# Tuning an antibody Fv against a Nif11 domain protein

The target is a Nif11 domain-containing protein from Synechococcales: MSSNAAALYAQISSNPEQTQALFRQALQDPSGAMESICGLGKQLGLPVTPEDVRTHLASLDDDDSNRWLVKARGGL

The starting binder is an antibody Fv: VH: QVQLQQSGPRLVRPSQTLSLTCAISGDSISTSSADWSWIRQSPSRGLEWLGRTYYSSKWSNDYAVSVKSRITVNPDTSRNQFTLQLNSVTPEDTALYYCARNLEEDMKYPSFALAYWGQGTLVTVSS VL: QSALTQPASVSGSPGQSITISCTGTSSGGVRMGLVNWYQQHPDKAPKVLLYEVSKRPSGVSSRFSGSKSGNTASLTISGLQAEDQADYHCSSLTSTGLTVFGGGTKLTVL

This is the structural model for those sequences.
Amino acid sequence: MSSNAAALYAQISSNPEQTQALFRQALQDPSGAMESICGLGKQLGLPVTPEDVRTHLASLDDDDSNRWLVKARGGL
Amino acid sequence: QVQLQQSGPRLVRPSQTLSLTCAISGDSISTSSADWSWIRQSPSRGLEWLGRTYYSSKWSNDYAVSVKSRITVNPDTSRNQFTLQLNSVTPEDTALYYCARNLEEDMKYPSFALAYWGQGTLVTVSS
Amino acid sequence: QSALTQPASVSGSPGQSITISCTGTSSGGVRMGLVNWYQQHPDKAPKVLLYEVSKRPSGVSSRFSGSKSGNTASLTISGLQAEDQADYHCSSLTSTGLTVFGGGTKLTVL
């Protein structure tokens, strides 16, 4: 579970267009962005729960994870 | 220009509820990039963030762990204001209370820095 | 116990540079890349000086600069002036988006 979240994080981070679209969504609708993230994980063969996503983001303190925290106001 | 005006009683008896209001001008409380916070300050504890309310598809709240069991922050969209309620106060809740709004200099990326502050309300909790 | 630690006081003379530190603990869970700095004069509300470590809002003097190394963020005030005498506060976020403040630092200009 946590390895899927790490792999999904890396996959999303490697795609700037996808990252920016999810950031725009998270600012307006954090719960919808979480659904989109989990849906993308399923599509990519990396199933994650919302808790898996939160746990992985909480373990990080890099620029990208800080952007996620600010964009979603901690609401992912 | 965003301005925040506070109101509410300055003396509260122990065990009662502390209630303060923060009226907003120059912005809408429903602005999705805005976070509306309450902060207090005392000589013994310094600045202490208490909680916030914000609108992002729905109204949400975040509260400091130390007060989470006693605090409610409510938006009032019709009056463009938000309130603090802190239940079961003790003399340790005596402080200067501020409301505040976050900074938004980058239109794409709101900040958690508190750029707009109310004038402050000194609330004394005493018999 | 605050998750962010600041010295209680610092002092300097006009024209000097001074640095105020803000140190997070690993157990405190705060994001040191999201440190904000505030200046507070007596009987006034805090005023934001820097956000996200080193970013300066419009209207804030370039004499105020910020940096971070490891678990410590630093506010540097260059060309110290009498009006810089104030309290200085750092703040940041926990990983769940809760705001925390440091204990504050009183700057005295000698």

The site joins two stretches of the target, one around L27, Q28 and D29, the other running from L57 to G74. The second sets hydrophobic L69 and V70 among positively charged R67, K71 and R73.

Binder residues carry the label VH (heavy chain) or VL (light chain), and numbering runs sequentially along each chain. Every complex here is a computed model, and every binding outcome is a prediction drawn from those models. Each variant is built from and compared with the reference, the best design so far.

## 1. VH position 54

The mutation is Y to W at VH position 54, where tyrosine rests against target R73. It is predicted to be tolerated, without gain, so the reference stays. Tryptophan meets the same arginine, suggesting that either aromatic face serves.

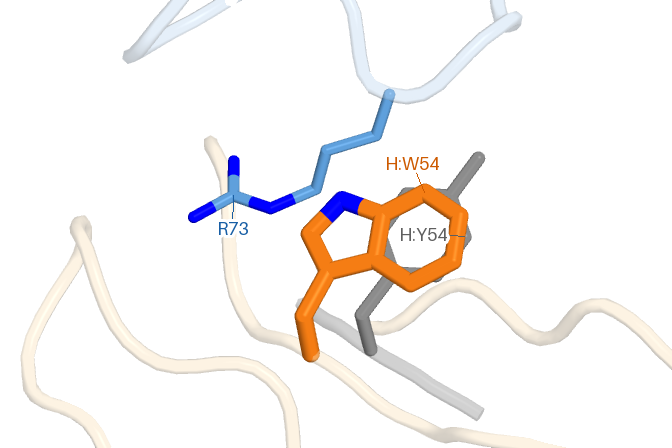
Y to W at VH position 54 beside target R73, with the old side chain gray, the new one orange and the target blue. Only one of the repeated predictions is pictured each time, with dashes for its possible hydrogen bonds; the description keeps to bonds found in a majority of the models.

## 2. VH position 32

This variant changes S to N at VH position 32. The serine hydrogen-bonds to target Q28 and, through a backbone bond, to R73. Predicted binding is about the same, and serine stays. Asparagine keeps the R73 bond but trades the Q28 bond for packing; new hydrogen bonds elsewhere bring no clear benefit.

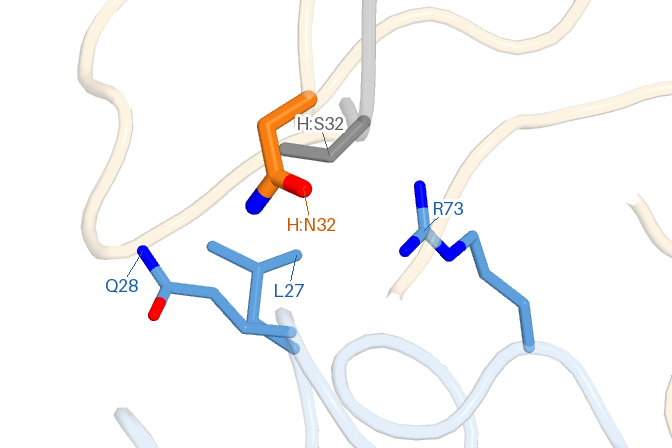
S to N at VH position 32, with target L27, Q28 and R73.

## 3. VH positions 57 and 109

Two mutations come together: S to A at VH position 57 and Y to D at VH position 109. The serine touches target D29 and bonds backbone to backbone with Q28, while the tyrosine lies against K71.

The pair outperforms the reference in silico and is carried forward. Alanine preserves both of serine's contacts, and aspartate forms a salt bridge with target R67. Charge pairing is a plausible reason, though neither mutation is tested alone.

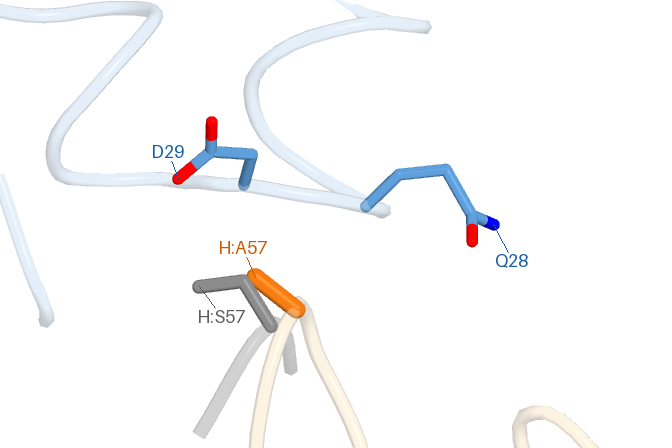
S to A at VH position 57, with target Q28 and D29.

## 4. VH position 32

Next comes S to T at VH position 32, where serine has no consistent target contact in the current reference. The mutation is predicted to strengthen binding and joins the reference.

Threonine nestles against target L27 and Q28 and makes a backbone hydrogen bond to R73, while VH S33 loses one. VH S56 also gains contact with target P30. The extra methyl group probably helps fill the space beside the target.

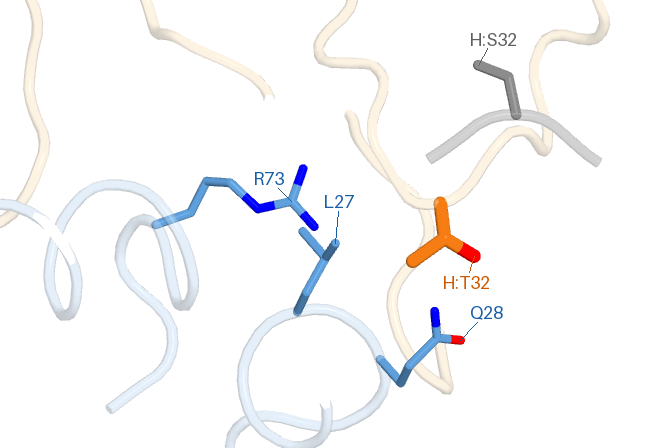
S to T at VH position 32 near target L27, Q28 and R73, with the old binder laid onto the new pose.

## 5. VH position 32

Here the mutation is T to I at VH position 32, whose threonine contacts target L27, Q28 and R73. The variant is about as likely to bind, by the model, so threonine remains. Isoleucine keeps all three contacts, although VH S56 loses its bond to target D29 and VH P110 leaves target L27. Both side chains branch next to the backbone, and that shared shape may be what counts.

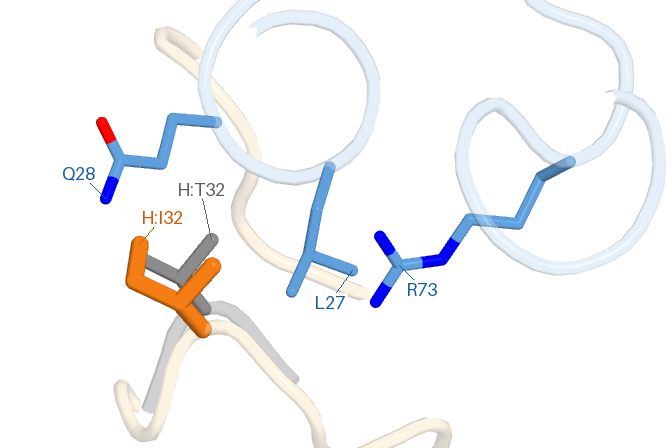
T to I at VH position 32, with target L27, Q28 and R73.

## 6. VH positions 34 and 56

This variant pairs A to P at VH position 34 with S to P at VH position 56. The alanine only grazes target R73; the serine hydrogen-bonds to the backbone of L27, Q28 and D29 and touches P30.

It underperforms in silico and is set aside. VH P34 stays peripheral, while VH P56 leans on target Q28 and P30 without those bonds. Proline cannot donate a hydrogen bond, a likely cost, though either mutation could contribute.

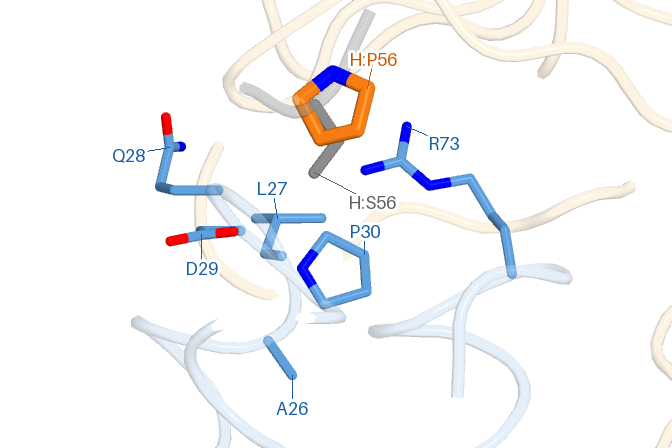
S to P at VH position 56, with target A26 through P30 and R73.

## 7. VL position 97

The mutation is G to L at VL position 97, where glycine just brushes target L69. It is predicted to weaken binding greatly, and glycine stays.

Leucine reaches target L69, R73 and G74, but VH contacts rearrange, and VH S56 loses its bonds to target Q28 and D29. The added bulk may shift the target, so that local packing comes at a distant cost.

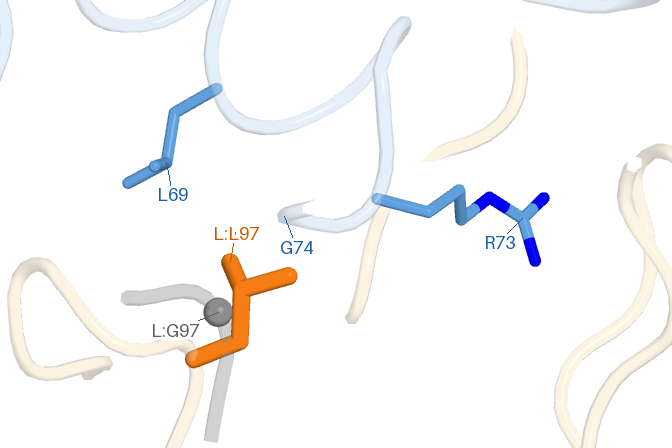
G to L at VL position 97, with target L69, R73 and G74.

## 8. VL positions 33 and 97

Two glycines change: G to I at VL position 33, which lightly touches target D61 and N66, and G to M at VL position 97, at the edge of target L69. By the model, this variant is far less likely to bind, and it is dropped. No reliable pose emerges, so contacts cannot explain the result. Crowding or lost backbone freedom is possible at either position.

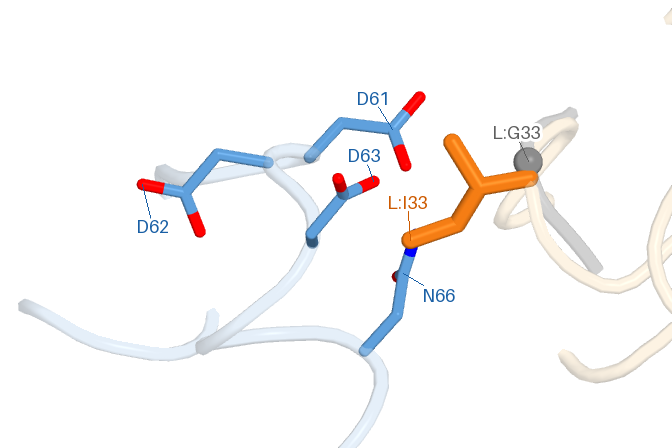
G to I at VL position 33, laid onto the earlier design's pose near target D61, D62, D63 and N66.

## 9. VH position 56

This variant changes S to Y at VH position 56, the serine that bonds to the target backbone from L27 to D29. The mutation is predicted to be severely damaging and is not kept. The model cannot place the binder with confidence. A likely reason is reach: tyrosine also has a hydroxyl, but holds it beyond a bulky ring, too far out to replace serine's.

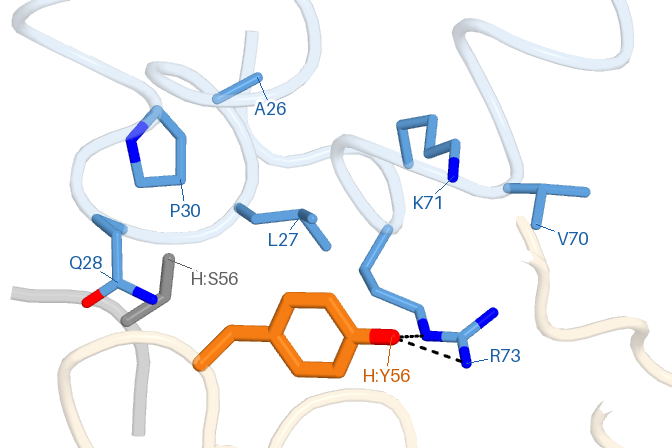
S to Y at VH position 56, with target residues including L27, Q28, P30 and R73.

## 10. VH position 32 and VL position 32

The mutations are T to S at VH position 32 and M to P at VL position 32. The threonine contacts target L27, Q28 and R73, while the methionine hardly reaches D61.

The variant underperforms by a wide margin in silico, leaving the reference unchanged. Neither new residue holds a lasting contact, and VH S56 and VH A57 lose their contacts with target D29. Undoing the threonine gain probably hurts, and proline may also disturb the VL loop.

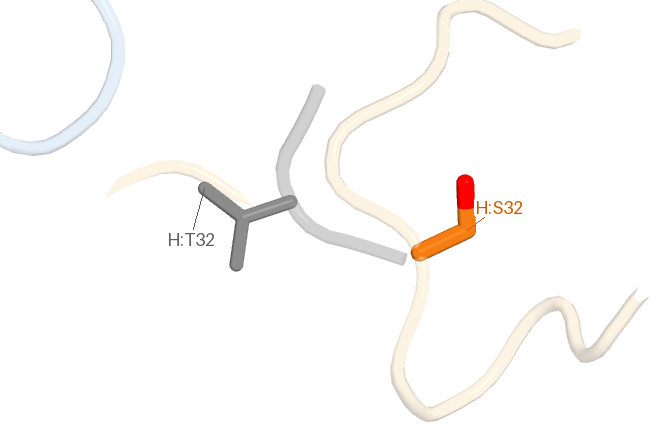
T to S at VH position 32, with the old binder laid onto the new pose and no target residue close enough to draw.

## 11. VH positions 32 and 34

Here T to W at VH position 32 accompanies A to E at VH position 34. The threonine sits against target L27 and Q28 and bonds to R73, which the alanine only skims.

Predicted binding weakens sharply, and neither is kept. Tryptophan retains only the Q28 contact, and glutamate forms no salt bridge with R73. The loop may lack room for larger residues, though their effects cannot be separated.

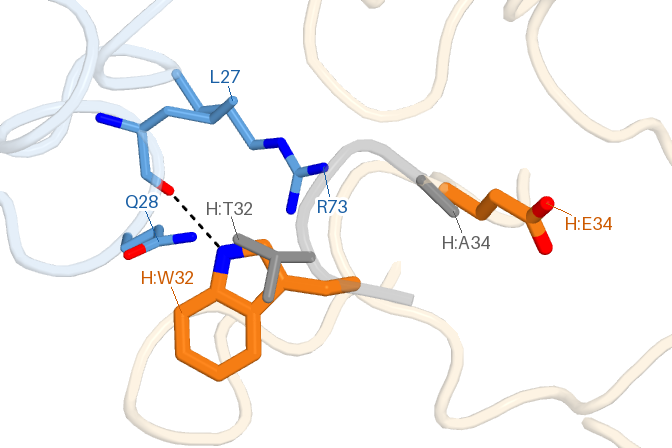
T to W at VH position 32 and A to E at VH position 34, with target L27, Q28 and R73.

## 12. VL position 31

The mutation is R to I at VL position 31. Arginine hydrogen-bonds to target S65 and N66 and the backbone of L57 and L60, and lies against D61 and L69. The variant is much less likely to bind, by the model, so arginine stays. Its pose is uncertain, but a shorter, nonpolar side chain presumably cannot replace that polar network.

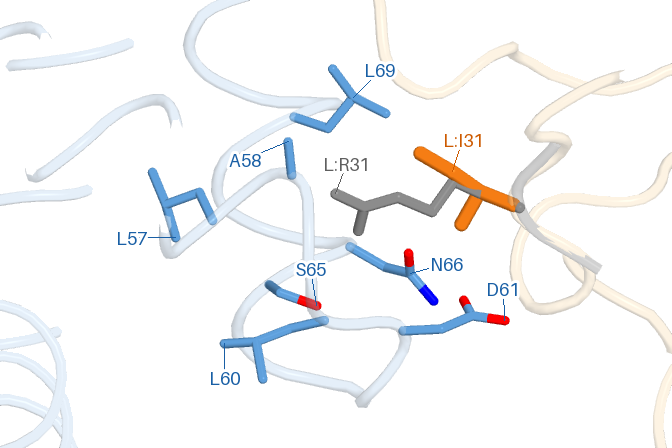
R to I at VL position 31, laid onto the earlier design's pose near target residues including L57, L60, S65 and N66.

## 13. VH positions 33 and 56

This variant combines S to D at VH position 33 with S to I at VH position 56. The first serine grazes target L27 and R73; the second bonds to the backbone from L27 to D29.

The combination is predicted to be highly damaging and is discarded. Aspartate gains a backbone bond to target R73, and isoleucine presses against Q28, P30 and R73. However, the serine's bonds vanish, as does the one from VH A57 to target Q28. Packing seems a poor substitute here, although aspartate may share the blame.

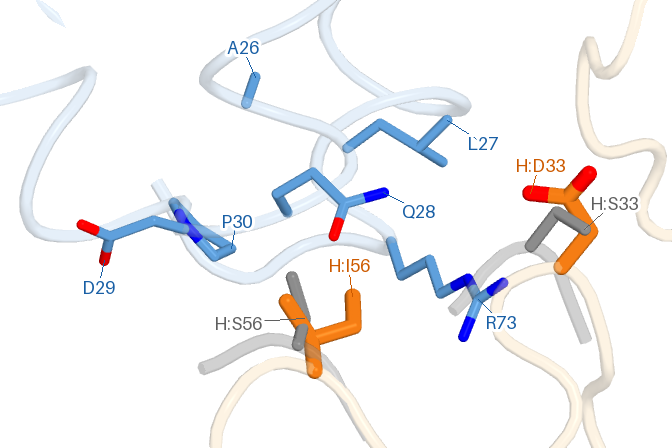
S to I at VH position 56 and S to D at VH position 33, with target A26 through P30 and R73.

## 14. VH positions 108 and 110

The mutations are K to D at VH position 108 and P to V at VH position 110. The lysine has a backbone hydrogen bond to target K71, and the proline rests on L27.

Together they are predicted to be advantageous, and both enter the reference. Aspartate hydrogen-bonds to target Q20 and forms a salt bridge with R24, while valine makes a backbone bond to R67. VH T32 and VH S56 lose their packing contacts. Reversing the charge plausibly suits this basic surface, but removing proline could matter too.

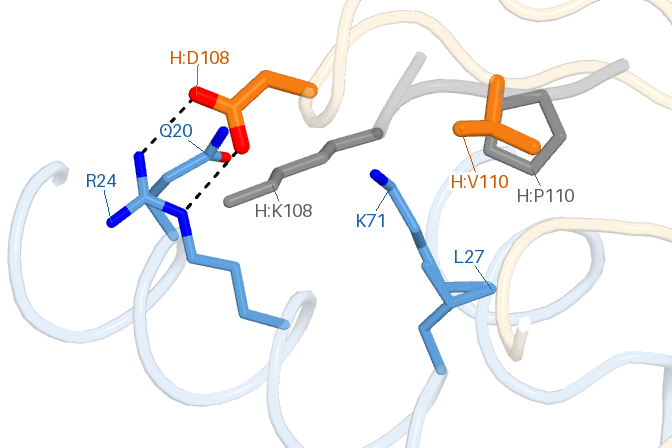
K to D at VH position 108 and P to V at VH position 110, with target Q20, R24, L27 and K71.

## 15. VH position 112

The mutation is F to P at VH position 112, where phenylalanine lies against target V70 and R73. The variant outperforms the reference in silico and replaces it.

Proline keeps only the V70 contact. VH R52 now meets target R73 despite their like charges, and VH D108 gains a backbone bond to target K71. These contacts do not clearly explain the gain; proline may steady a favorable loop shape.

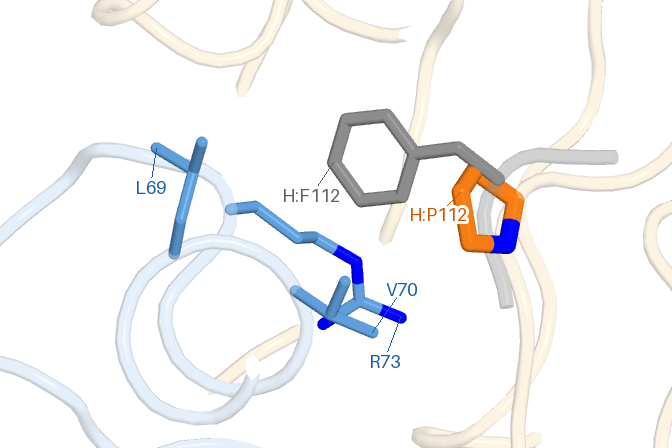
F to P at VH position 112, with target L69, V70 and R73.

## What this target wants from a binder

The best design overall is variant 15: VH: QVQLQQSGPRLVRPSQTLSLTCAISGDSISTTSADWSWIRQSPSRGLEWLGRTYYSAKWSNDYAVSVKSRITVNPDTSRNQFTLQLNSVTPEDTALYYCARNLEEDMDDVSPALAYWGQGTLVTVSS VL: QSALTQPASVSGSPGQSITISCTGTSSGGVRMGLVNWYQQHPDKAPKVLLYEVSKRPSGVSSRFSGSKSGNTASLTISGLQAEDQADYHCSSLTSTGLTVFGGGTKLTVL

It carries VH T32, A57, D108, D109, V110 and P112 with an unchanged VL, and far outperforms the start in silico.

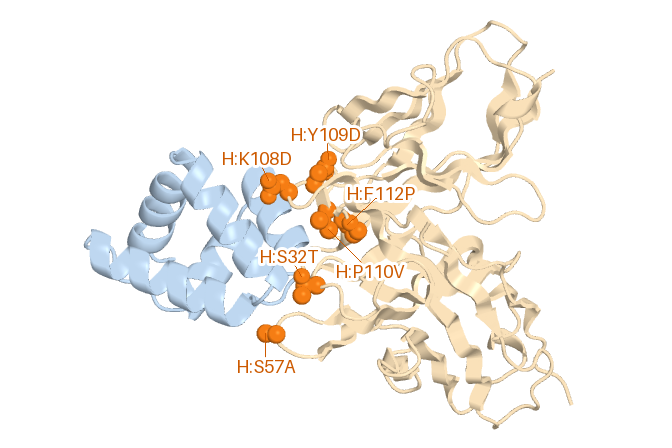
The final complex, with the target pale blue, the binder pale orange and side chains that differ from the start as orange spheres.

The predictions favor two polar anchors on the target backbone: small VH S56 at target L27 to D29, and long VL R31 near target L60 and N66. Target R73 takes a salt bridge from VH D35 and an aromatic face from VH position 54. Nonpolar VL L34, VL L93 and VH P112 cover target L69 and V70.

They also favor a compact, branched residue at VH position 32 and an acidic VH loop facing the basic surface, though each aspartate arrives with another mutation. In the final model VH D108 pairs with target R24, while target R67 pairs with VL E52 instead of VH D109.

By the model, the things to avoid are bulk at VH position 56 or VL position 97 and a nonpolar replacement for VL R31. Extra packing is not expected to pay when it costs the hydrogen bonds to the target's backbone.